Client: The site centres on a phenylalanine in a loop of the target, a thioredoxin domain-containing protein from Actinomycetes.

The target sequence is: MTDPERHVYGRPDAPVTVLEFGDLECPYCRATAPVLRELVDTSDGRVRLVWRHFPLFEVHPYALAAALAAEAAGAHGKFWEMHDELLSHQDRLADQDLRAAALALGLDPDEVAGDGAQGYAPGISDDYTAGIELGVRGTPTLFVDGVRFHGKPTLERLREAVAVVA

The starting minibinder, 65 residues long, is: MKVYVAIEDDGKLYVKSLNEEEFIKFTDEMLKEQGLSEEERKKIIKERVKKLKEKYGNYSVVYRR

Folding the sequences together gives this model.
């Protein structure tokens, strides 16, 4: 069973967790990423971000391959670097692009893409199953300490949600 | 070229990496389970293989059961 909190940004012991079910090909996840990063960075260690994969396979043809690449990077301590790279270049998620991203991060491209990346699928499967069980149907879906966040994820509204649960 | 195939079955996700020949066999089996005729299956498979080649081989395809 894969660790559901294997991808944490911020202090692992922060009192408030923002859980994101996300898709690396999703434009809304791209737009939300800097907001979540600022939320954590300006929280004085009170908020952490956890990413779990929820690839929207039917609309995003490269989402699964991108998630596998990020998992492979995570195995070498580079999850958030790969996460940011792939979200910033969502028009570059083909096999050769994932391999180039791996090289830029000092990773083995054959582990990040193609046959070598398939072994990272269980974590994505566990994340997806958890999302389905929690009623996730699209991305990004955010939970603040287990409470489903609704509406546009602006910094102000996320800070309000964090303050309510804190 | 490799195709990542995701199979969703009762809320669980299974992922396989298939070469073209394996993808064709797998797709034919799944379409058979859906009750499609041999001619319908051949037509669909031909279209999907064409898409696979146009997308540089890391295009994901989802089969739901």
């Amino acid at each position: 069973m894969t660790d559901p909190e294997r991808h944490v940004y911020g202090r692992p012991d922060a009192p408030v967790t923002v859980l994101e079910f996300g898709d690396l090909e999703c434009p809304y996840c791209r737009a939300t990423a800097p907001v979540l990063r600022e939320l954590v960075d300006t929280s004085d260690g009170r908020v952490r971000l956890v990413w779990r994969h929820f690839p929207l396979f039917e609309v995003h043809p490269y989402a699964l391959a991108a998630a596998l690449a990020a998992e492979a990077a995570g195995a070498h301590g580079k999850f958030w670097e790969m996460h940011d790279e792939l979200l910033s270049h969502q028009d570059r998620l083909a096999d050769q692009d994932l391999r180039a991203a791996a090289l830029a991060l000092g990773l083995d491209p054959d582990e990040v893409a193609g046959d070598g990346a398939q072994g990272y699928a269980p974590g994505i499967s566990d994340d997806y199953t958890a999302g389905i069980e929690l009623g996730v149907r699209g991305t990004p879906t955010l939970f603040v300490d287990g409470v489903r966040f609704h509406g546009k994820p602006t910094l102000e509204r996320l800070r309000e949600a964090v303050a309510v649960v804190a | 070229m490799k195709v990542y195939v995701a199979i969703e079955d009762d809320g669980k996700l299974y992922v396989k990496s298939l070469n073209e020949e394996e993808f064709i066999k797998f797709t034919d089996e799944m379409l058979k389970e859906q009750g499609l005729s041999e001619e319908e299956r051949k037509k669909i498979i031909k279209e999907r293989v064409k898409k696979l080649k146009e997308k540089y081989g890391n295009y994901s395809v989802v089969y739901r059961r």

How do they meet?

Consultant: Every structure and change in binding here is a prediction, with no measurement behind it. The binder lays three strands across the target's helices and loops. Binder A6, L13 and V62 surround that phenylalanine, target F57, while binder Y4 and V15 rest on target L64. Salt bridges join binder K2 to target D115 and binder R64 to target E58. Each step is compared with the parent, the best design so far.

Client: What happens with E8→Y, L13→I and S17→N in the binder's strands, plus S60→I in a loop?

Consultant: They are expected to reduce affinity, so the parent stays. Isoleucine lacks the hydroxyl that S60 offers the backbone of target P61, a possible cost, but the variant cannot be placed reliably and no substitution can be singled out.

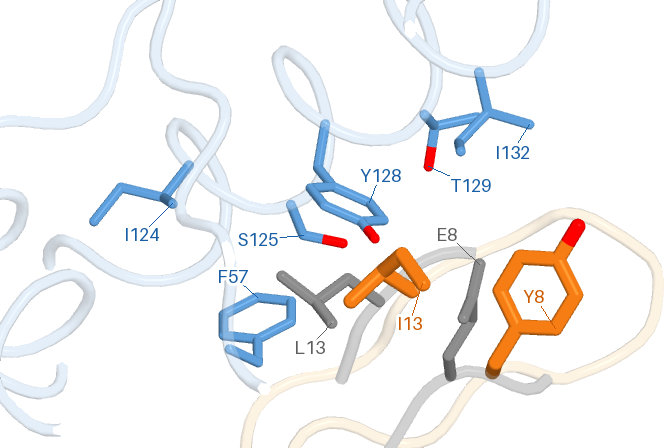
L13→I and E8→Y near target F57, S125 and Y128, with old side chains gray, new ones orange and target residues blue. These views use one predicted model apiece and draw its polar contacts as dashes; only those that persist from model to model count as bonds in the text.

Client: And N58→H, in the loop before the third strand?

Consultant: Predicted affinity is essentially unchanged, and histidine is not kept. N58 lies against target Y62, A65, A94 and D95, bonding to the backbone of L93 and D95. Where histidine settles is uncertain.

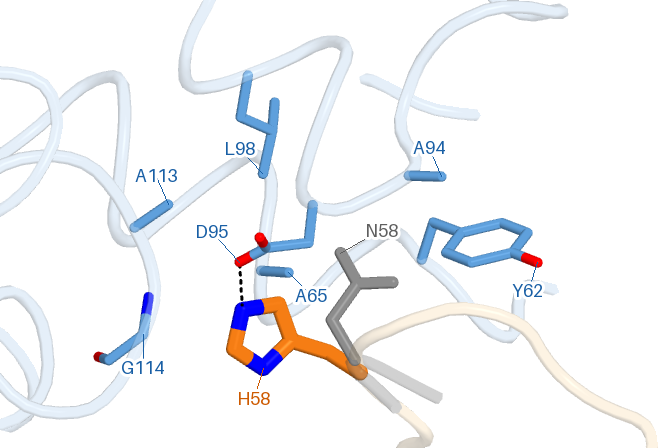
N58→H beside target Y62, A94 and D95.

Client: What about Y4→I, on the first strand?

Consultant: No real shift in affinity is expected, so tyrosine stays. It covers target L64, A65 and L68 and bonds to the backbone of G114. Isoleucine might suit that hydrophobic patch too, though its placement is unresolved.

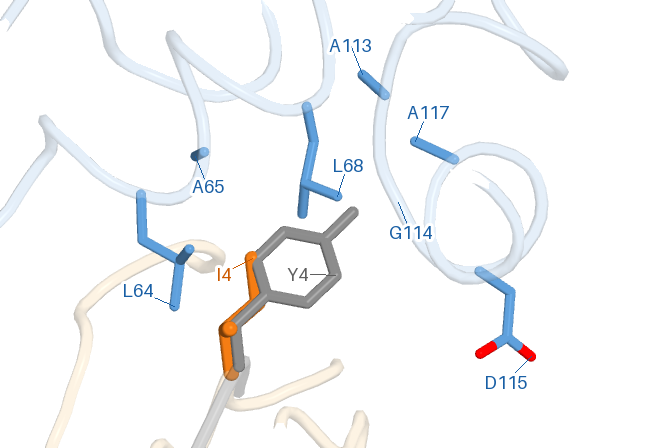
Y4→I near target L64, A65, L68 and G114.

Client: How does S17→E fare, on the second strand?

Consultant: It is expected to reduce affinity and is dropped. Serine hydrogen-bonds to target D115, so glutamate would plausibly bring two negative charges together. With no dependable model of the complex, that remains an inference.

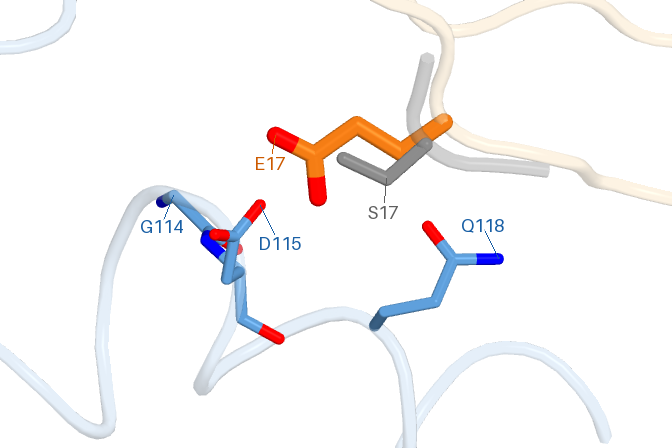
S17→E near target G114, D115 and Q118.

Client: Suppose it is S17→I, with V62→F on the third strand?

Consultant: This pair is expected to enhance affinity greatly, and becomes the parent. I17 trades the bond to target D115 for packing on G114 and A117, keeping its backbone bond to Q118. Binder F62 reaches target E58 as well as F57. Extra buried nonpolar surface probably outweighs the losses, which include binder G11's bond to target T129, but the credit cannot be divided.

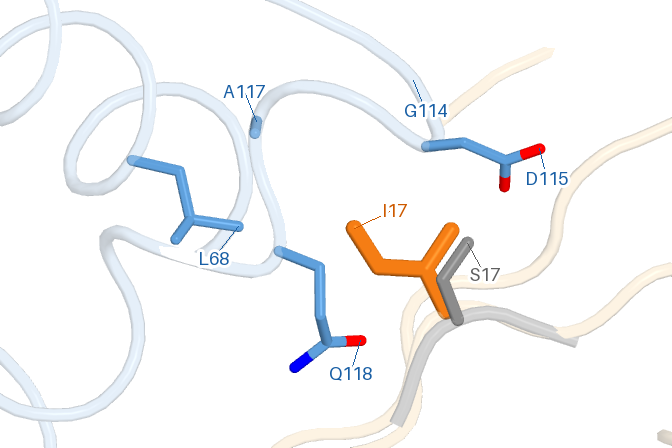
S17→I among target G114, D115, A117 and Q118.

Client: What of G11→T in the first loop and K55→V in the second helix?

Consultant: Affinity is predicted to hold level, and neither is adopted. T11 regains the backbone bond to target T129 and meets I132, while V55 gives up a glancing touch on target Y62. The added contacts bring no evident net benefit.

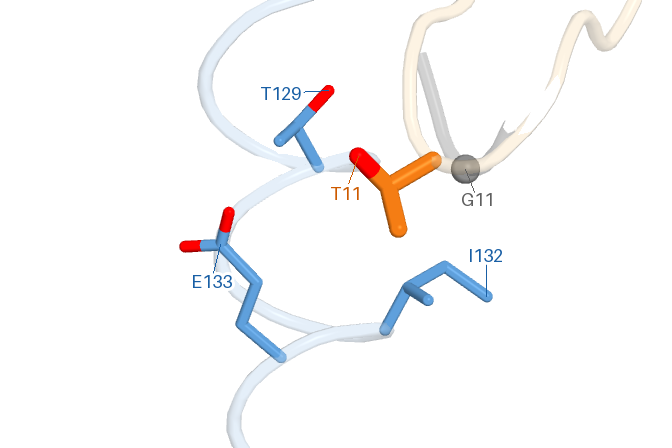
G11→T near target T129, I132 and E133.

Client: Then E8→N, V15→T, N58→Y and R64→W together?

Consultant: A large reduction in affinity is expected, and the set is discarded. The new contacts are unknown, but tryptophan cannot keep R64's salt bridge to target E58, and threonine puts a hydroxyl where V15 meets the nonpolar target residues L64 and A121. Either could contribute.

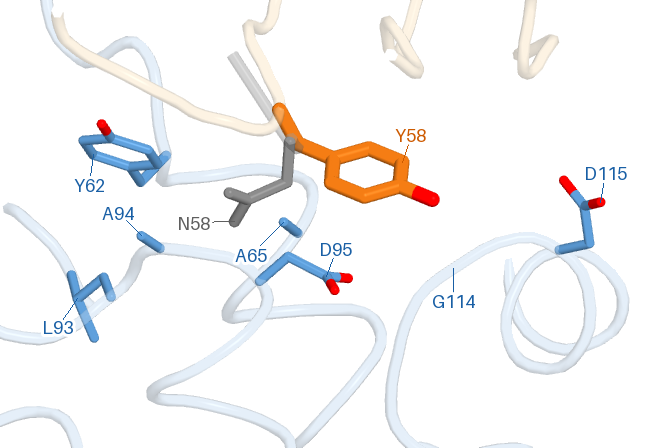
N58→Y near target Y62, A65, A94 and D95.

Client: And N58→G alone?

Consultant: Glycine is expected to enhance affinity, and is carried forward. Asparagine's contacts largely vanish, yet target D95 gains hydrogen bonds from binder Y4 and the backbone of binder G57. Removing the side chain may let the loop and its neighbours settle around that aspartate.

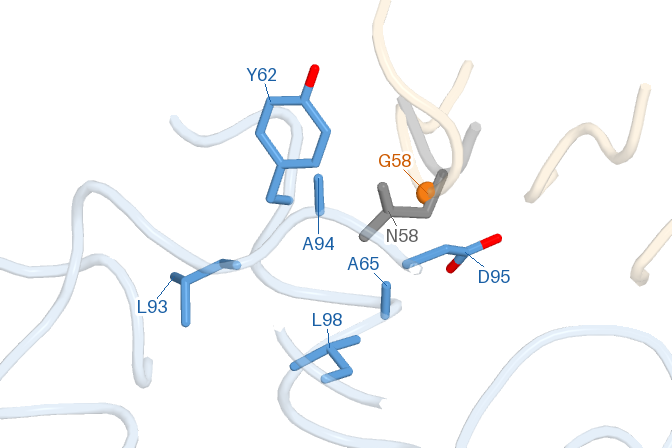
N58→G beside target Y62, L93, A94 and D95.

Client: What follows from A6→E, E8→P, K16→Y and F62→L, all in strands?

Consultant: They are expected to reduce affinity sharply, so the parent stands. No clear binding arrangement emerges. A charge where A6 touches target F57 could be costly, as could proline, which disrupts strands and cannot reproduce E8's hydrogen bond to target Y128.

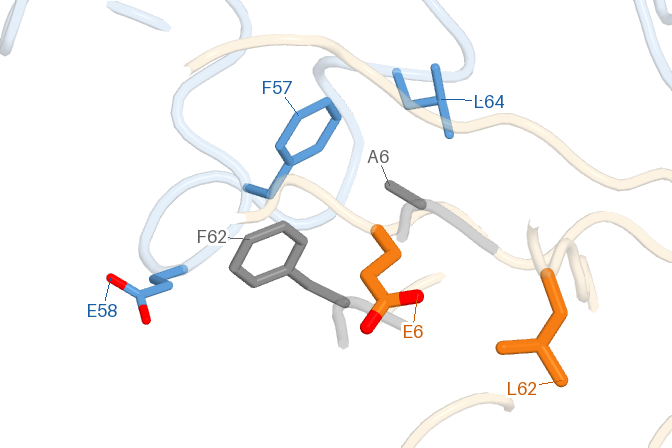
F62→L and A6→E, laid onto the earlier design's pose, near target F57, E58 and L64.

Client: How about L13→W, on the second strand?

Consultant: Predicted affinity falls steeply, and leucine stays. Tryptophan retains leucine's contacts with target F57, I124, S125 and Y128 and adds L64. Elsewhere, though, binder K2 and Y4 lose packing on target D115 and D95, and binder E8 loses its bond to Y128. The bulky ring seems to displace the rest of the interface.

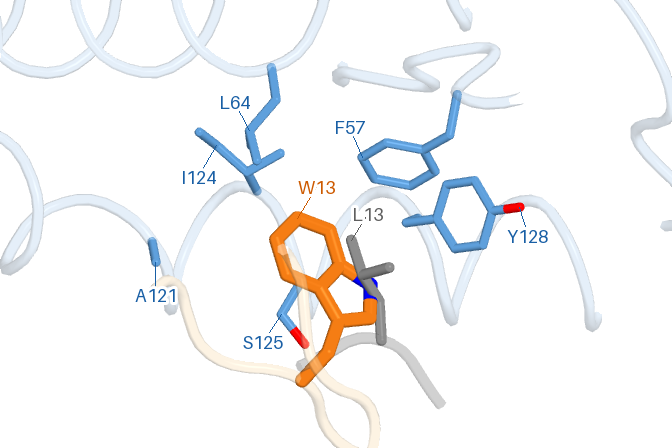
L13→W among target F57, L64, I124 and Y128.

Client: And L13→F, along with K2→A, K16→E and F62→Q?

Consultant: That is also expected to reduce affinity greatly, and is set aside. F13 misses target I124 and Y128, A2 forfeits the salt bridge to target D115, and Q62 keeps target F57 but loses E58. This fits a preference for leucine at 13 without isolating it.

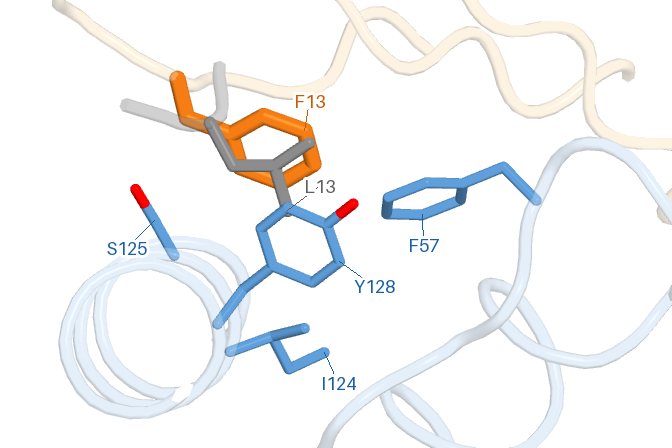
L13→F near target F57, I124, S125 and Y128.

Client: What does Y56→V do, in the loop after the second helix?

Consultant: It leaves expected affinity about where it is, and is not retained. Valine rests on target A94 as tyrosine does, and backbone bonds appear to target Y62 and D95. The aromatic ring looks dispensable.

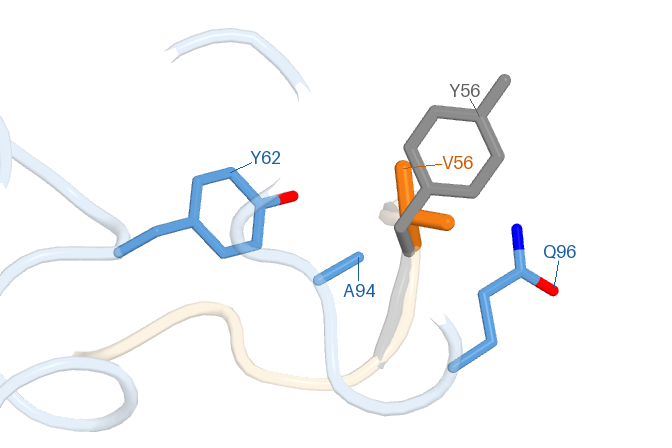
Y56→V near target Y62, A94 and Q96.

Client: What about Y56→G with G57→P?

Consultant: Again no appreciable change in affinity is predicted, and the parent remains. G56 lets go of target A94, while P57 keeps the backbone bond to target D95 and packs against it. Binder K55 gains a backbone bond to target Y62, so gains and losses may cancel.

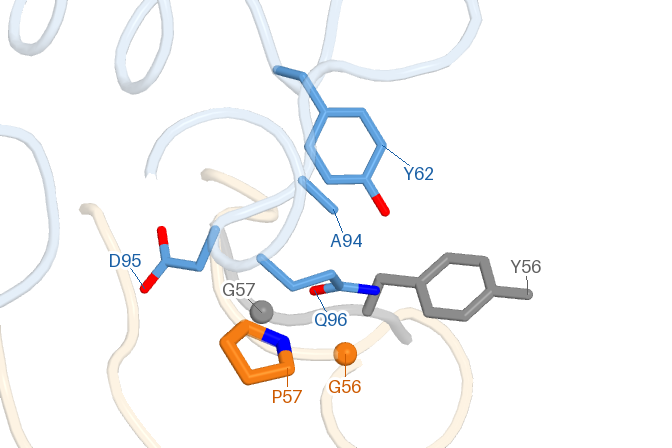
G57→P and Y56→G beside target Y62, A94 and D95.

Client: Consider A6→L, L13→H, G58→K and S60→F.

Consultant: The expectation is much lower affinity, so none is kept. The model cannot seat this variant with confidence. Three small interface residues grow large, and a polar ring replaces the leucine against target F57, making crowding and poorer hydrophobic packing both plausible.

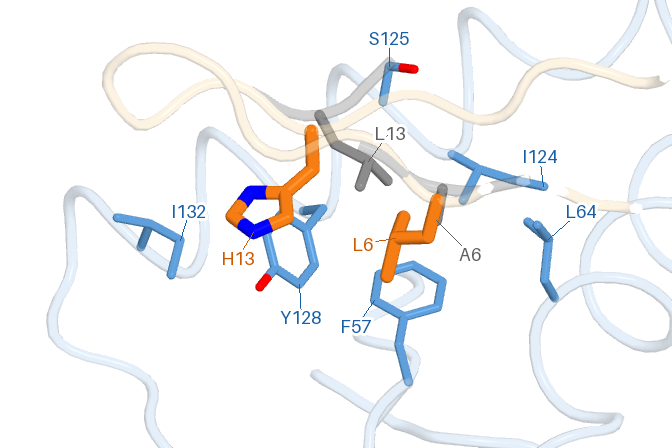
L13→H and A6→L, laid onto the earlier design's pose, near target F57, L64 and Y128.

Client: And the strand substitutions Y14→P, K16→Y, V61→I and F62→R?

Consultant: These are expected to reduce affinity severely, and are rejected. Of the original four, only F62 makes substantial contact, with target F57 and E58. Arginine may fit there poorly, or proline may break the second strand; the bound geometry is too uncertain to say.

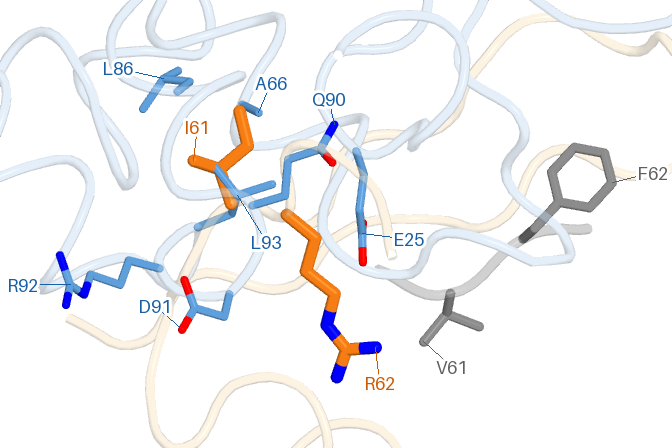
F62→R and V61→I, laid onto the earlier design's pose, with target residues including Q90, D91 and R92.

Client: Does T27→N, in the first helix, matter?

Consultant: It is predicted to be neutral for affinity, and threonine stays. Neither residue has lasting contact with the target, although binder Y56 slips off target A94.

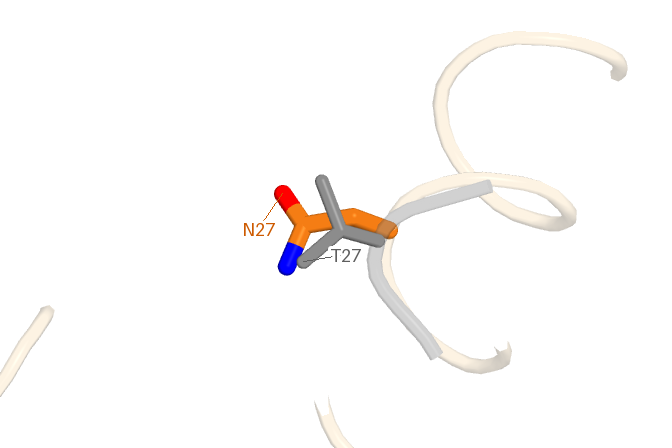
T27→N, with no target residue close enough to be drawn.

Client: How do I7→V, Y14→E and N19→S in the strands fare with Y56→G?

Consultant: Together they are expected to enhance affinity, and all four enter the parent. The strand positions have little or no target contact before or after. G56 releases target A94 and L13 releases target I124, while the backbones of binder K55 and G58 bond to target Y62 and D95. Similar bonds appear in neutral steps, so the contacts do not really explain this gain.

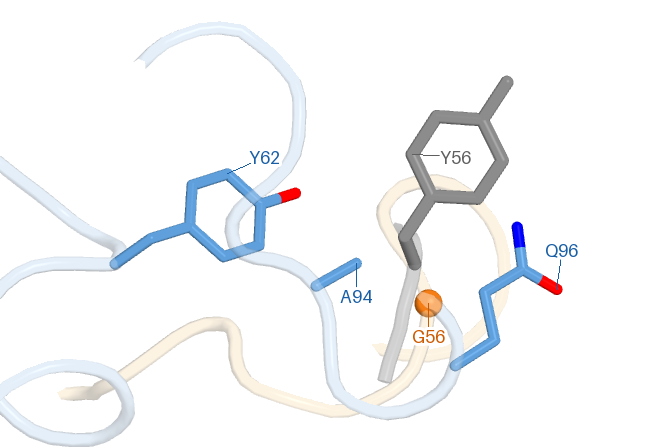
Y56→G near target Y62, A94 and Q96.

Client: What comes of Y4→Q, A6→Y, I17→Q and G57→K?

Consultant: Affinity is expected to drop a long way, leaving the parent in place. There is no trustworthy structure for the complex. The glutamines may sacrifice Y4's packing on target A65 and L68 and I17's on target A117, and tyrosine at 6 could crowd target F57.

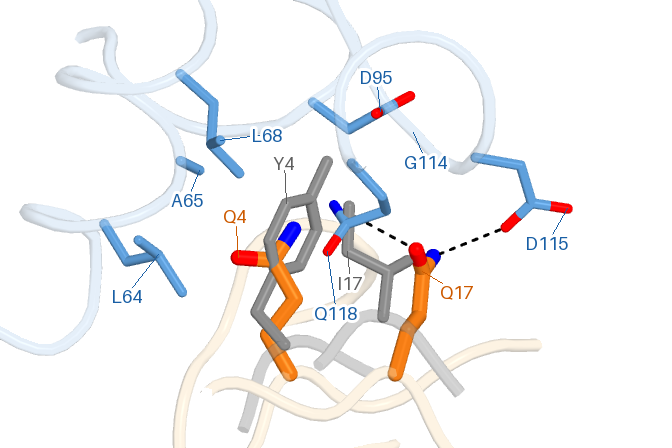
I17→Q and Y4→Q near target L68, D95, G114 and Q118.

Client: And K55→D with F62→V?

Consultant: The pair is expected to reduce affinity, and is not taken up. Valine still touches target F57 but no longer E58. D55 loses the backbone bond to target Y62, and bonds to target Y128 and D95 disappear elsewhere. That fits a useful role for phenylalanine at 62, though aspartate may share the blame.

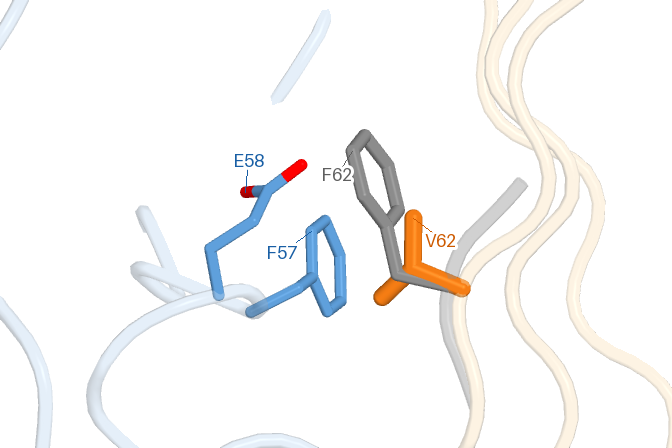
F62→V beside target F57 and E58.

Client: Which design comes out best overall?

Consultant: The one carrying I7→V, Y14→E, S17→I, N19→S, Y56→G, N58→G and V62→F. It is expected to have far higher affinity than the start, and its interface is modelled with confidence.

Its sequence is: MKVYVAVEDDGKLEVKILSEEEFIKFTDEMLKEQGLSEEERKKIIKERVKKLKEKGGGYSVFYRR

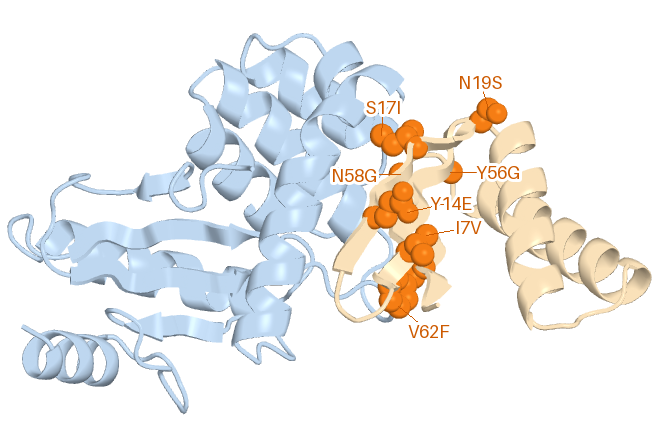
The whole final complex, with the target pale blue, the binder pale orange and side chains that differ from the start as orange spheres.

Client: So what does this target want from a binder?

Consultant: The predictions favor a sheet with well-sized hydrophobic side chains. Around target F57, that means alanine at binder position 6, leucine at 13 and phenylalanine at 62. Along the target's helices, it means valine at 15, isoleucine at 17 and tyrosine at 4, where isoleucine is tolerated. The support for I17 and F62 comes from combined substitutions.

At the rim, the favored design keeps binder K2 and R64 opposite the acidic target residues D115 and E58, and binder E8 against target Y128. Its loop works largely through backbone bonds to target P61, Y62 and D95, with glycine at 58 and serine at 60.

The clearest things to avoid are tryptophan at 13 and glutamate at 17, each predicted to reduce affinity alone. More tentatively, the predictions disfavor prolines in strands, lost salt bridges, polar residues on the hydrophobic face and bulk where small residues already fit.